# Designing a minibinder against UPF0262 protein GGQ63_002463

The target was UPF0262 protein GGQ63_002463 from Hyphomicrobiales.

Target sequence: MAEAAIEGRLVAVELDEGSIGRSTPDVEHERAIAIHDLLEDNRFLPEGQKPGAFRLRLAIAQNRLAFEVADEAGTALVTHLLSLSPLKRIVRDYFLICDSYYDAIRTATPSRIEAIDMGRRGVHDEGSRLLIERLKGKIRVDFETARRLFTLVCALHWKAPS

Starting binder sequence: MSPPERAARRLVARLRRAAERGDARAVDRLYRELMRGLRFMTAGADEIRPEVWRIVVEFRERNPGWLEEVDR

All structures and effects on binding described here came from computation, and none was measured in an experiment.

## Helix 3 and the edges of the interface

The first variant made the binder mutation Arg49Tyr in helix 3, where the arginine lay against the target's Arg120. Predicted affinity increased greatly, and this became the working design. Tyr49 packed against both Arg120 and Tyr101 of the target, while nearby contacts rearranged. The likely benefit was that an aromatic ring relieved repulsion between positive charges and also extended the packing.

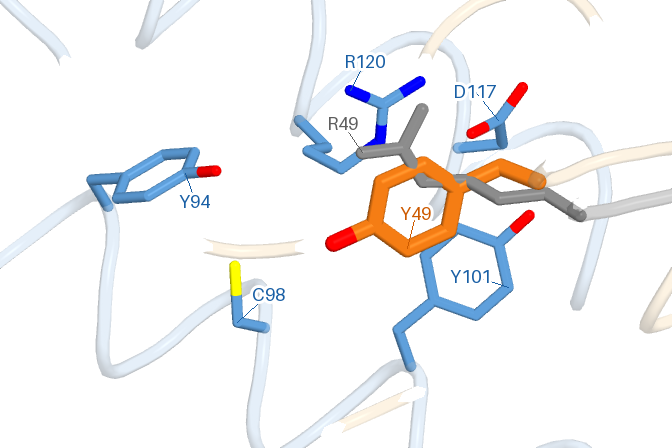
Arg49Tyr, with the old side chain in gray, the new one in orange, and target residues including Tyr101 and Arg120 in blue. These views use one predicted model apiece and draw its polar contacts as dashes; some don't hold up in repeat predictions, and the text doesn't count them.

Ser2Asn changed a residue in the binder's N-terminal loop that rested on target Glu40. Predicted binding was essentially unchanged, and the mutation was not kept. Asn2 retained that contact and added a hydrogen bond to target Asp37, which may have done little more than replace bonds to water.

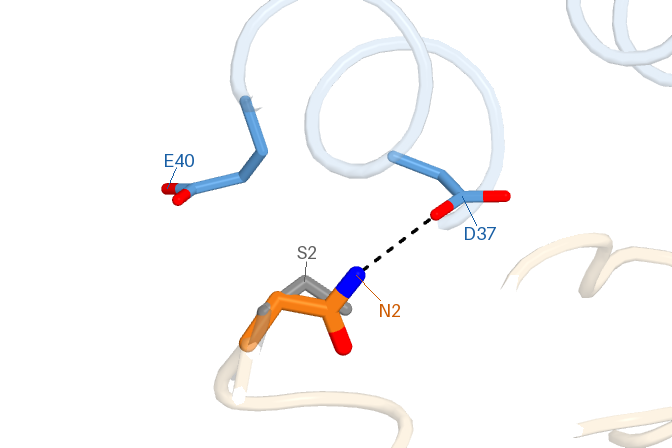
Ser2Asn beside target Asp37 and Glu40.

Asp28Glu lengthened a helix 2 side chain that had no consistent contact with the target. The variant came out level in the prediction, so Asp28 stayed. Glu28 formed a hydrogen bond to target Tyr102 and a salt bridge to target Arg106. Aspartate also reached Arg106 in several other variants, suggesting that the extra length was unnecessary.

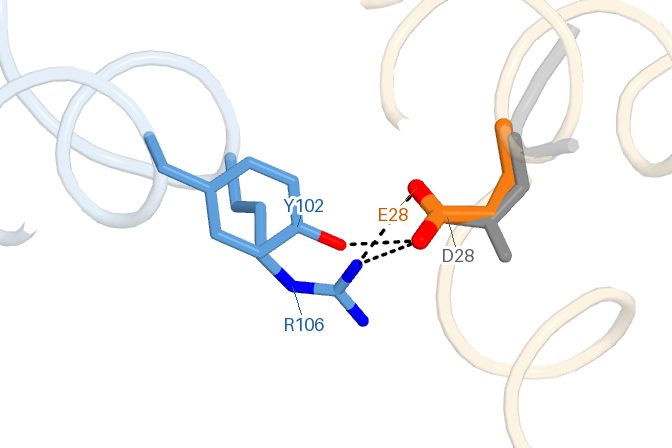
Asp28Glu with target Tyr102 and Arg106.

## Around the target's arginines

Ala43Tyr placed a ring in the loop after binder helix 2, where the alanine's backbone hydrogen-bonded to target Asp37. It was predicted to impair binding and was dropped. Tyr43 preserved the backbone bond and added packing against target Arg148, so the contacts did not explain the loss.

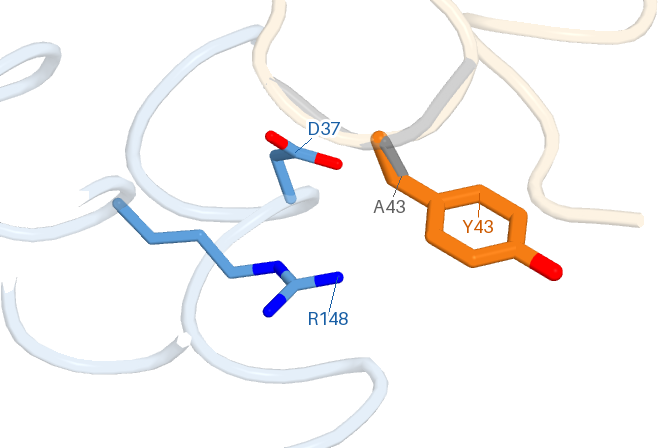
Ala43Tyr near target Asp37 and Arg148.

Pro3Lys + Arg60Glu altered helices 1 and 3. Binder Pro3 only grazed target Glu40, whereas Arg60 hydrogen-bonded to the target's backbone at Ile105 and Ala108 and lay against Thr107. The pair came out far behind in the prediction and was discarded. Lys3 merely brushed target His36, and Glu60 was left with a faint contact to target Ile105. Glutamate cannot donate hydrogen bonds to backbone carbonyls as arginine does, a plausible cause, although neither mutation was tested alone.

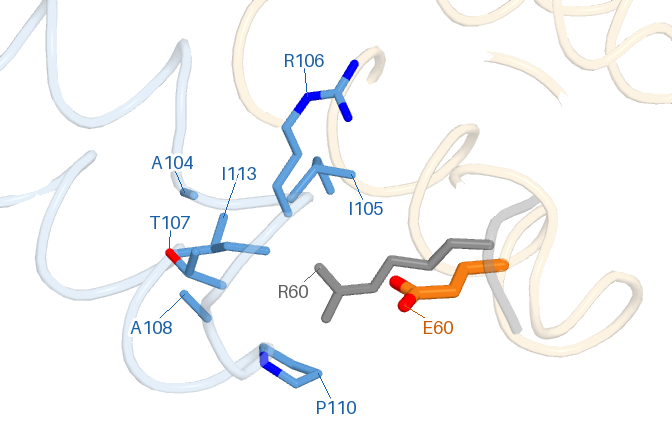
Arg60Glu with the target segment from Ala104 to Ala108.

Asp46Trp replaced a helix 3 carboxylate that formed salt bridges with target Arg120 and Arg147 and also contacted Arg121. Predicted affinity decreased sharply, and Asp46 was retained. Tryptophan kept the backbone bond to target Arg121 and packed against it and Arg147, but the salt bridges were gone. Added bulk apparently could not replace a negative charge in this basic patch.

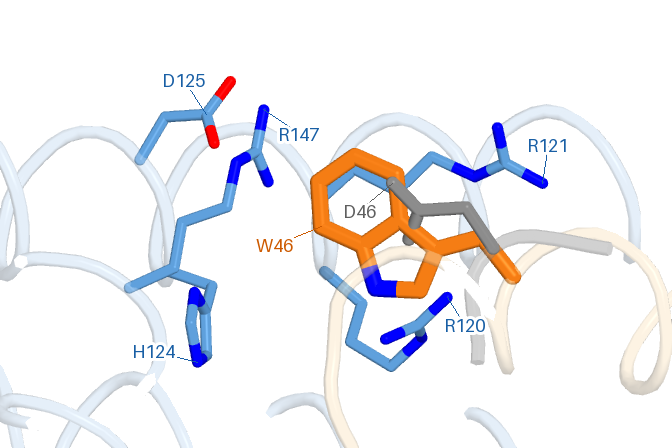
Asp46Trp among target Arg120, Arg121, His124 and Arg147.

In helix 4, Asp71Glu extended a side chain that paired with target Arg106. The prediction hardly moved, leaving the working design as it was. Glu71 made the same salt bridge, so either acid seemed able to reach the flexible arginine.

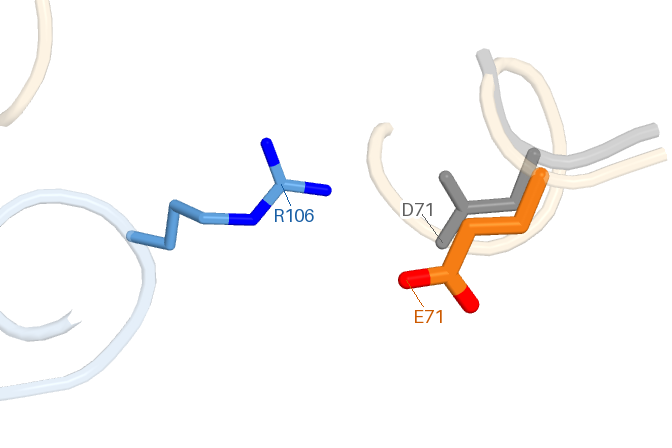
Asp71Glu opposite target Arg106.

## The helix 3 face and the preceding loop

Tyr49Gln exchanged the binder ring that lay against target Tyr101 and Arg120 for an amide. This variant came out behind in the prediction and was set aside. Gln49 still touched both residues and hydrogen-bonded to Tyr101, while binder Asp46 lost its bridge to target Arg120. Because glutamine is also neutral, tyrosine's advantage probably involved its broad ring as well as the removal of a positive charge.

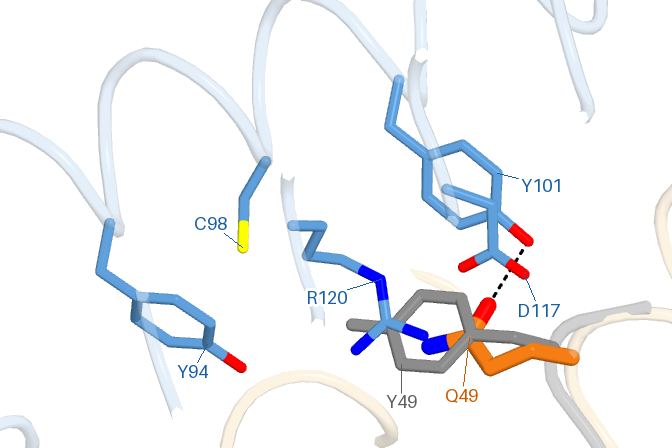
Tyr49Gln with target Tyr101, Asp117 and Arg120.

One helical turn along, Trp53Arg replaced a tryptophan that contacted the target's Pro110, Ile113 and Glu114. The mutation was predicted to improve binding and joined Tyr49 in the working design. Arg53 packed against target Ile105 and Ile113 and formed a salt bridge to Asp117, although binder Asp46 again lost its bridge to target Arg120. Arginine likely suited this mixed surface, offering an aliphatic stem to the isoleucines and a charged tip to the neighboring acids.

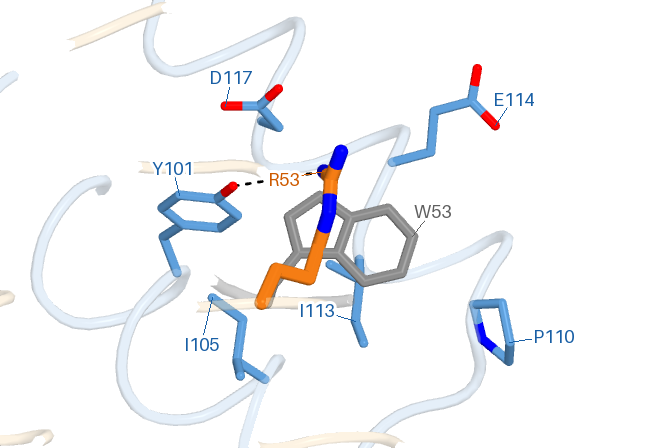
Trp53Arg near target Ile105, Ile113, Glu114 and Asp117.

Thr42Val + Ala43Gly changed adjacent binder loop residues whose backbones bonded to target Asp37. The threonine also bonded to Asp37 through its side chain and touched target Arg148. The pair came out ahead in the prediction, and both mutations were carried forward. The backbone bonds survived, Val42 packed against target Arg147 and Arg148, and binder Met41 gained contact with target Ile33. Valine may have fitted the arginine stems better, or glycine may have eased the loop's geometry, but their contributions were not separated.

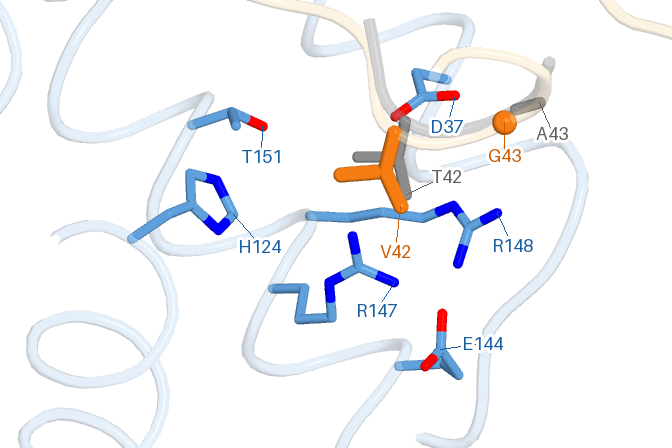
Thr42Val + Ala43Gly with target Asp37, Arg147 and Arg148.

Val56Ile enlarged a helix 3 residue resting on target Ile105. Predicted affinity stayed about the same, and valine remained. Ile56 touched the same partner and found no new one, so the extra carbon presumably added little useful packing.

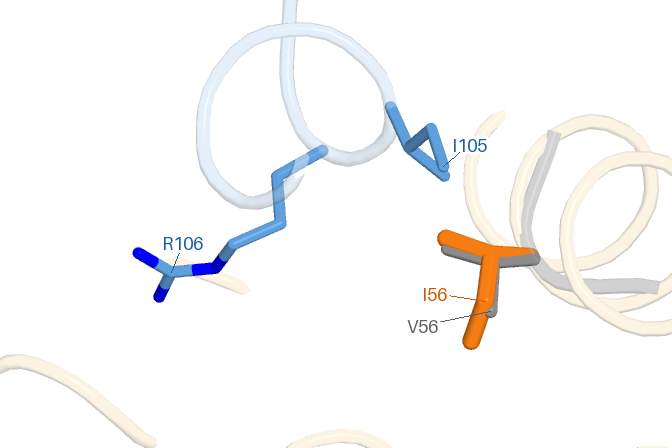
Val56Ile beside target Ile105 and Arg106.

## The center of the interface

Tyr31Arg changed a helix 2 residue that packed against target Tyr102, Ile105 and Arg106 and hydrogen-bonded to the Tyr102 backbone. Predicted affinity decreased, so the tyrosine stayed. Arg31 kept the hydrogen bond but lost contact with Ile105 and brought its charge close to Arg106. Poorer nonpolar packing and repulsion may both have contributed.

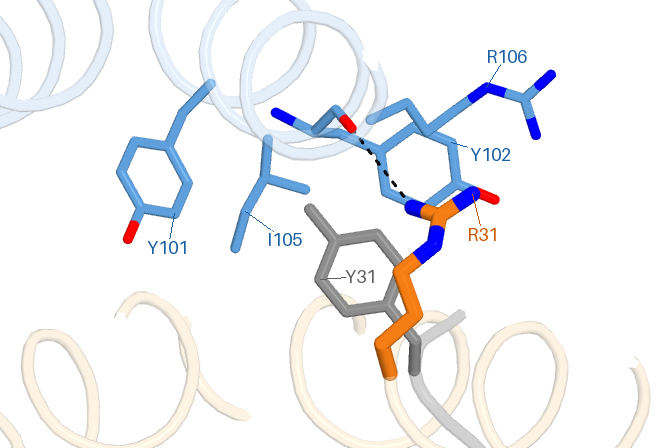
Tyr31Arg with target Tyr102, Ile105 and Arg106.

Asp28Gln + Met41Lys replaced the binder aspartate, by then paired with target Arg106, and the loop methionine lying on target Ile33. The combination was predicted to impair binding severely and was rejected. Gln28 hydrogen-bonded to target Tyr102 and Lys41 paired with target Asp37, but the original contacts disappeared, as did the bridge from binder Arg39 to target Glu30. The new polar contacts seemingly did not repay these losses, though neither mutation could be blamed individually.

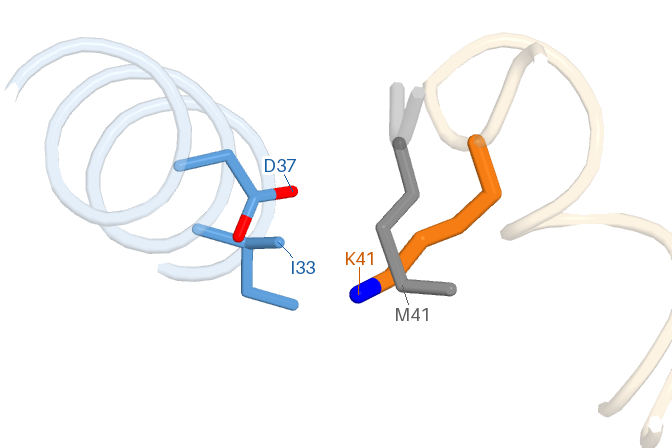
Met41Lys near target Ile33 and Asp37.

At the end of helix 2, Phe40Lys replaced a ring nestled among the target's Glu30, Ile33, Phe95, Cys154 and Ala155. It came out far behind the working design in the prediction and was not adopted. Lys40 contacted only Glu30, forming a salt bridge while binder Arg39 lost its own bridge to that residue. Vacating a largely hydrophobic pocket was the likely cost.

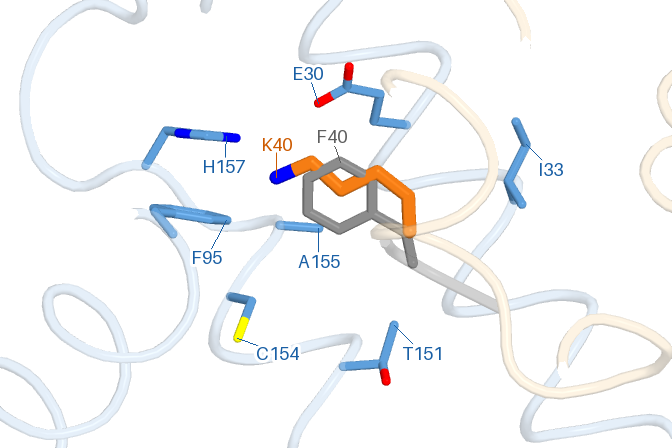
Phe40Lys among target Glu30, Ile33, Phe95, Cys154 and Ala155.

Arg53Asp reversed the charge of the helix 3 residue that lay on target Ile105 and Ile113 and, in the working design at that point, paired with Glu114. The mutation was predicted to impair binding, and arginine was kept. Asp53 touched only Ile105. This fitted the idea that the site rewarded reach and positive charge, since tryptophan had offered only reach and aspartate offered neither.

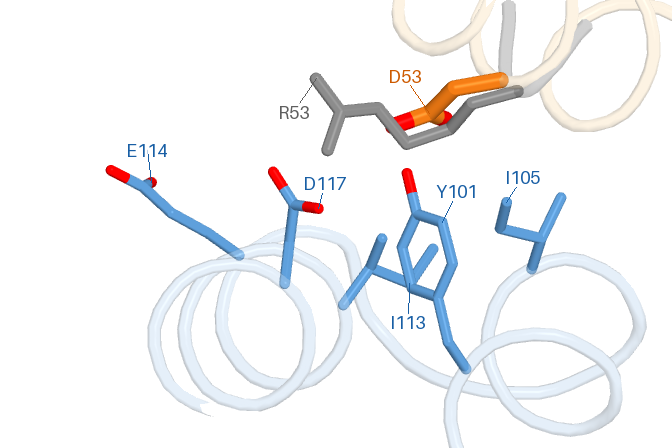
Arg53Asp with target Ile105, Ile113, Glu114 and Asp117.

## Helix 2 and the binder's loops

Arg36Lys altered a helix 2 residue in a salt bridge with target Asp26. There was no appreciable change in predicted binding, and Arg36 remained. Lys36 made the same bridge, suggesting that either positive group could serve.

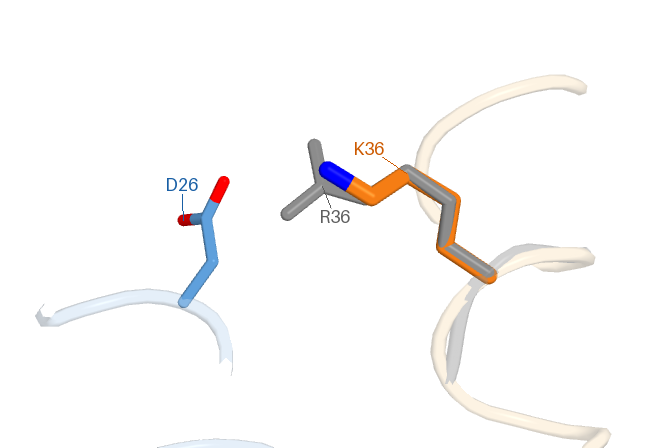
Arg36Lys opposite target Asp26.

Arg32Lys made the same substitution one turn earlier, where arginine both packed against and hydrogen-bonded to target Tyr102. The variant was roughly level in the prediction and was not carried forward. Lys32 kept the packing without the hydrogen bond, which therefore seemed to contribute little.

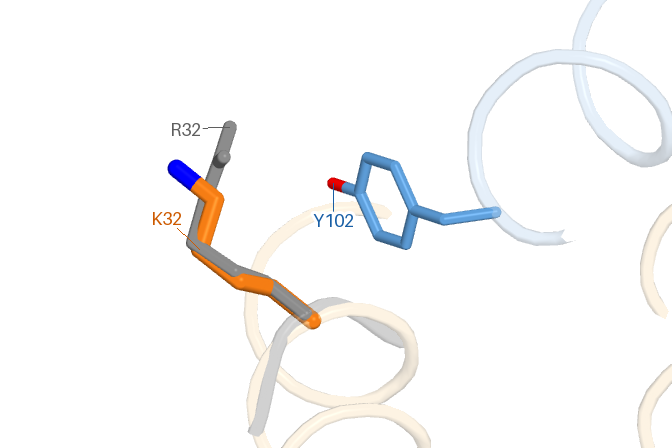
Arg32Lys beside target Tyr102.

Met35Ala + Val42Ser shrank two binder side chains, the helix 2 methionine lying on target Tyr101 and Tyr102 and the loop valine against target Arg147 and Arg148. Predicted affinity decreased greatly, and both mutations were dropped. Ala35 reached only Tyr102, and Ser42 retained just its backbone bond to target Asp37. Lost nonpolar packing was the probable cause, with each site's share unknown.

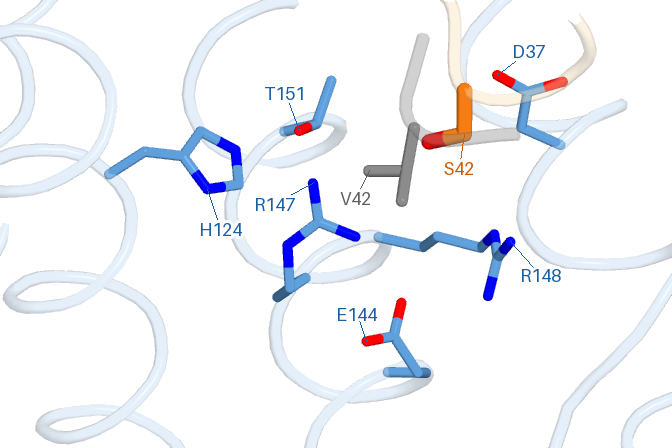
Val42Ser with target Asp37, Arg147 and Arg148.

Met1Gln changed the binder's first residue, whose backbone hydrogen-bonded to target Glu40. Predicted affinity held steady, and methionine stayed. Gln1 made the same bond, as might be expected of a contact that did not use the side chain.

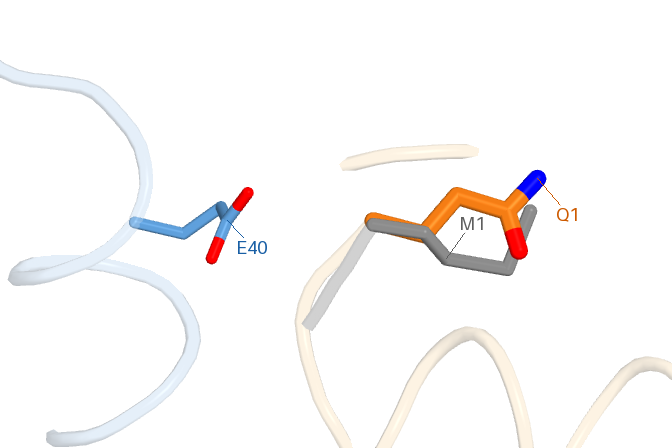
Met1Gln near target Glu40.

## The whole interface

The best design overall carried Thr42Val + Ala43Gly + Arg49Tyr + Trp53Arg and came out far ahead of the starting binder in the prediction.

Final binder sequence: MSPPERAARRLVARLRRAAERGDARAVDRLYRELMRGLRFMVGGADEIYPEVRRIVVEFRERNPGWLEEVDR

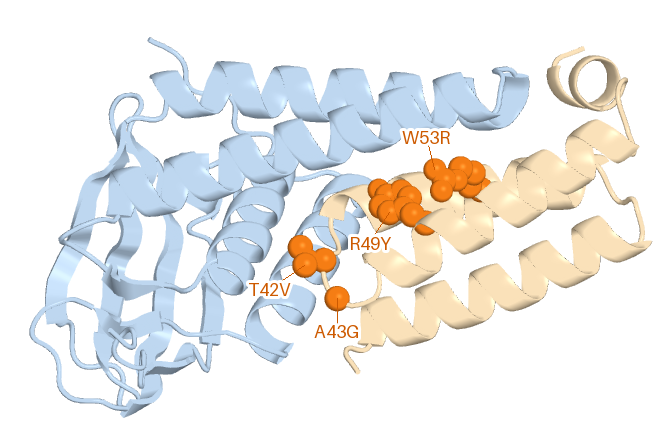
The final complex, with the target in pale blue, the binder in pale orange, and side chains that differ from the start as orange spheres.

The predictions favored a core of aromatic and nonpolar binder side chains: Phe40 in the pocket around target Ile33 and Phe95, Tyr49 against target Tyr101 and Arg120, and Tyr31 over target Tyr102 and Ile105. Paired mutations gave less direct support for nonpolar residues at binder positions 35, 41 and 42 and for a small residue at 43, where the loop backbone bonded to target Asp37.

Around that core, they favored an acid at binder position 46 facing the target's arginines, a long positive side chain at 53 near target Glu114 and Asp117, and probably arginine at 60 to bond with the target's backbone. Binder positions 1, 2, 28, 32, 36, 56 and 71 tolerated modest substitutions without predicted gain. The changes to avoid, according to the predictions, were positive charge at binder positions 31 and 49, a bulky ring at 43 or 46, and new salt bridges made at the expense of hydrophobic packing.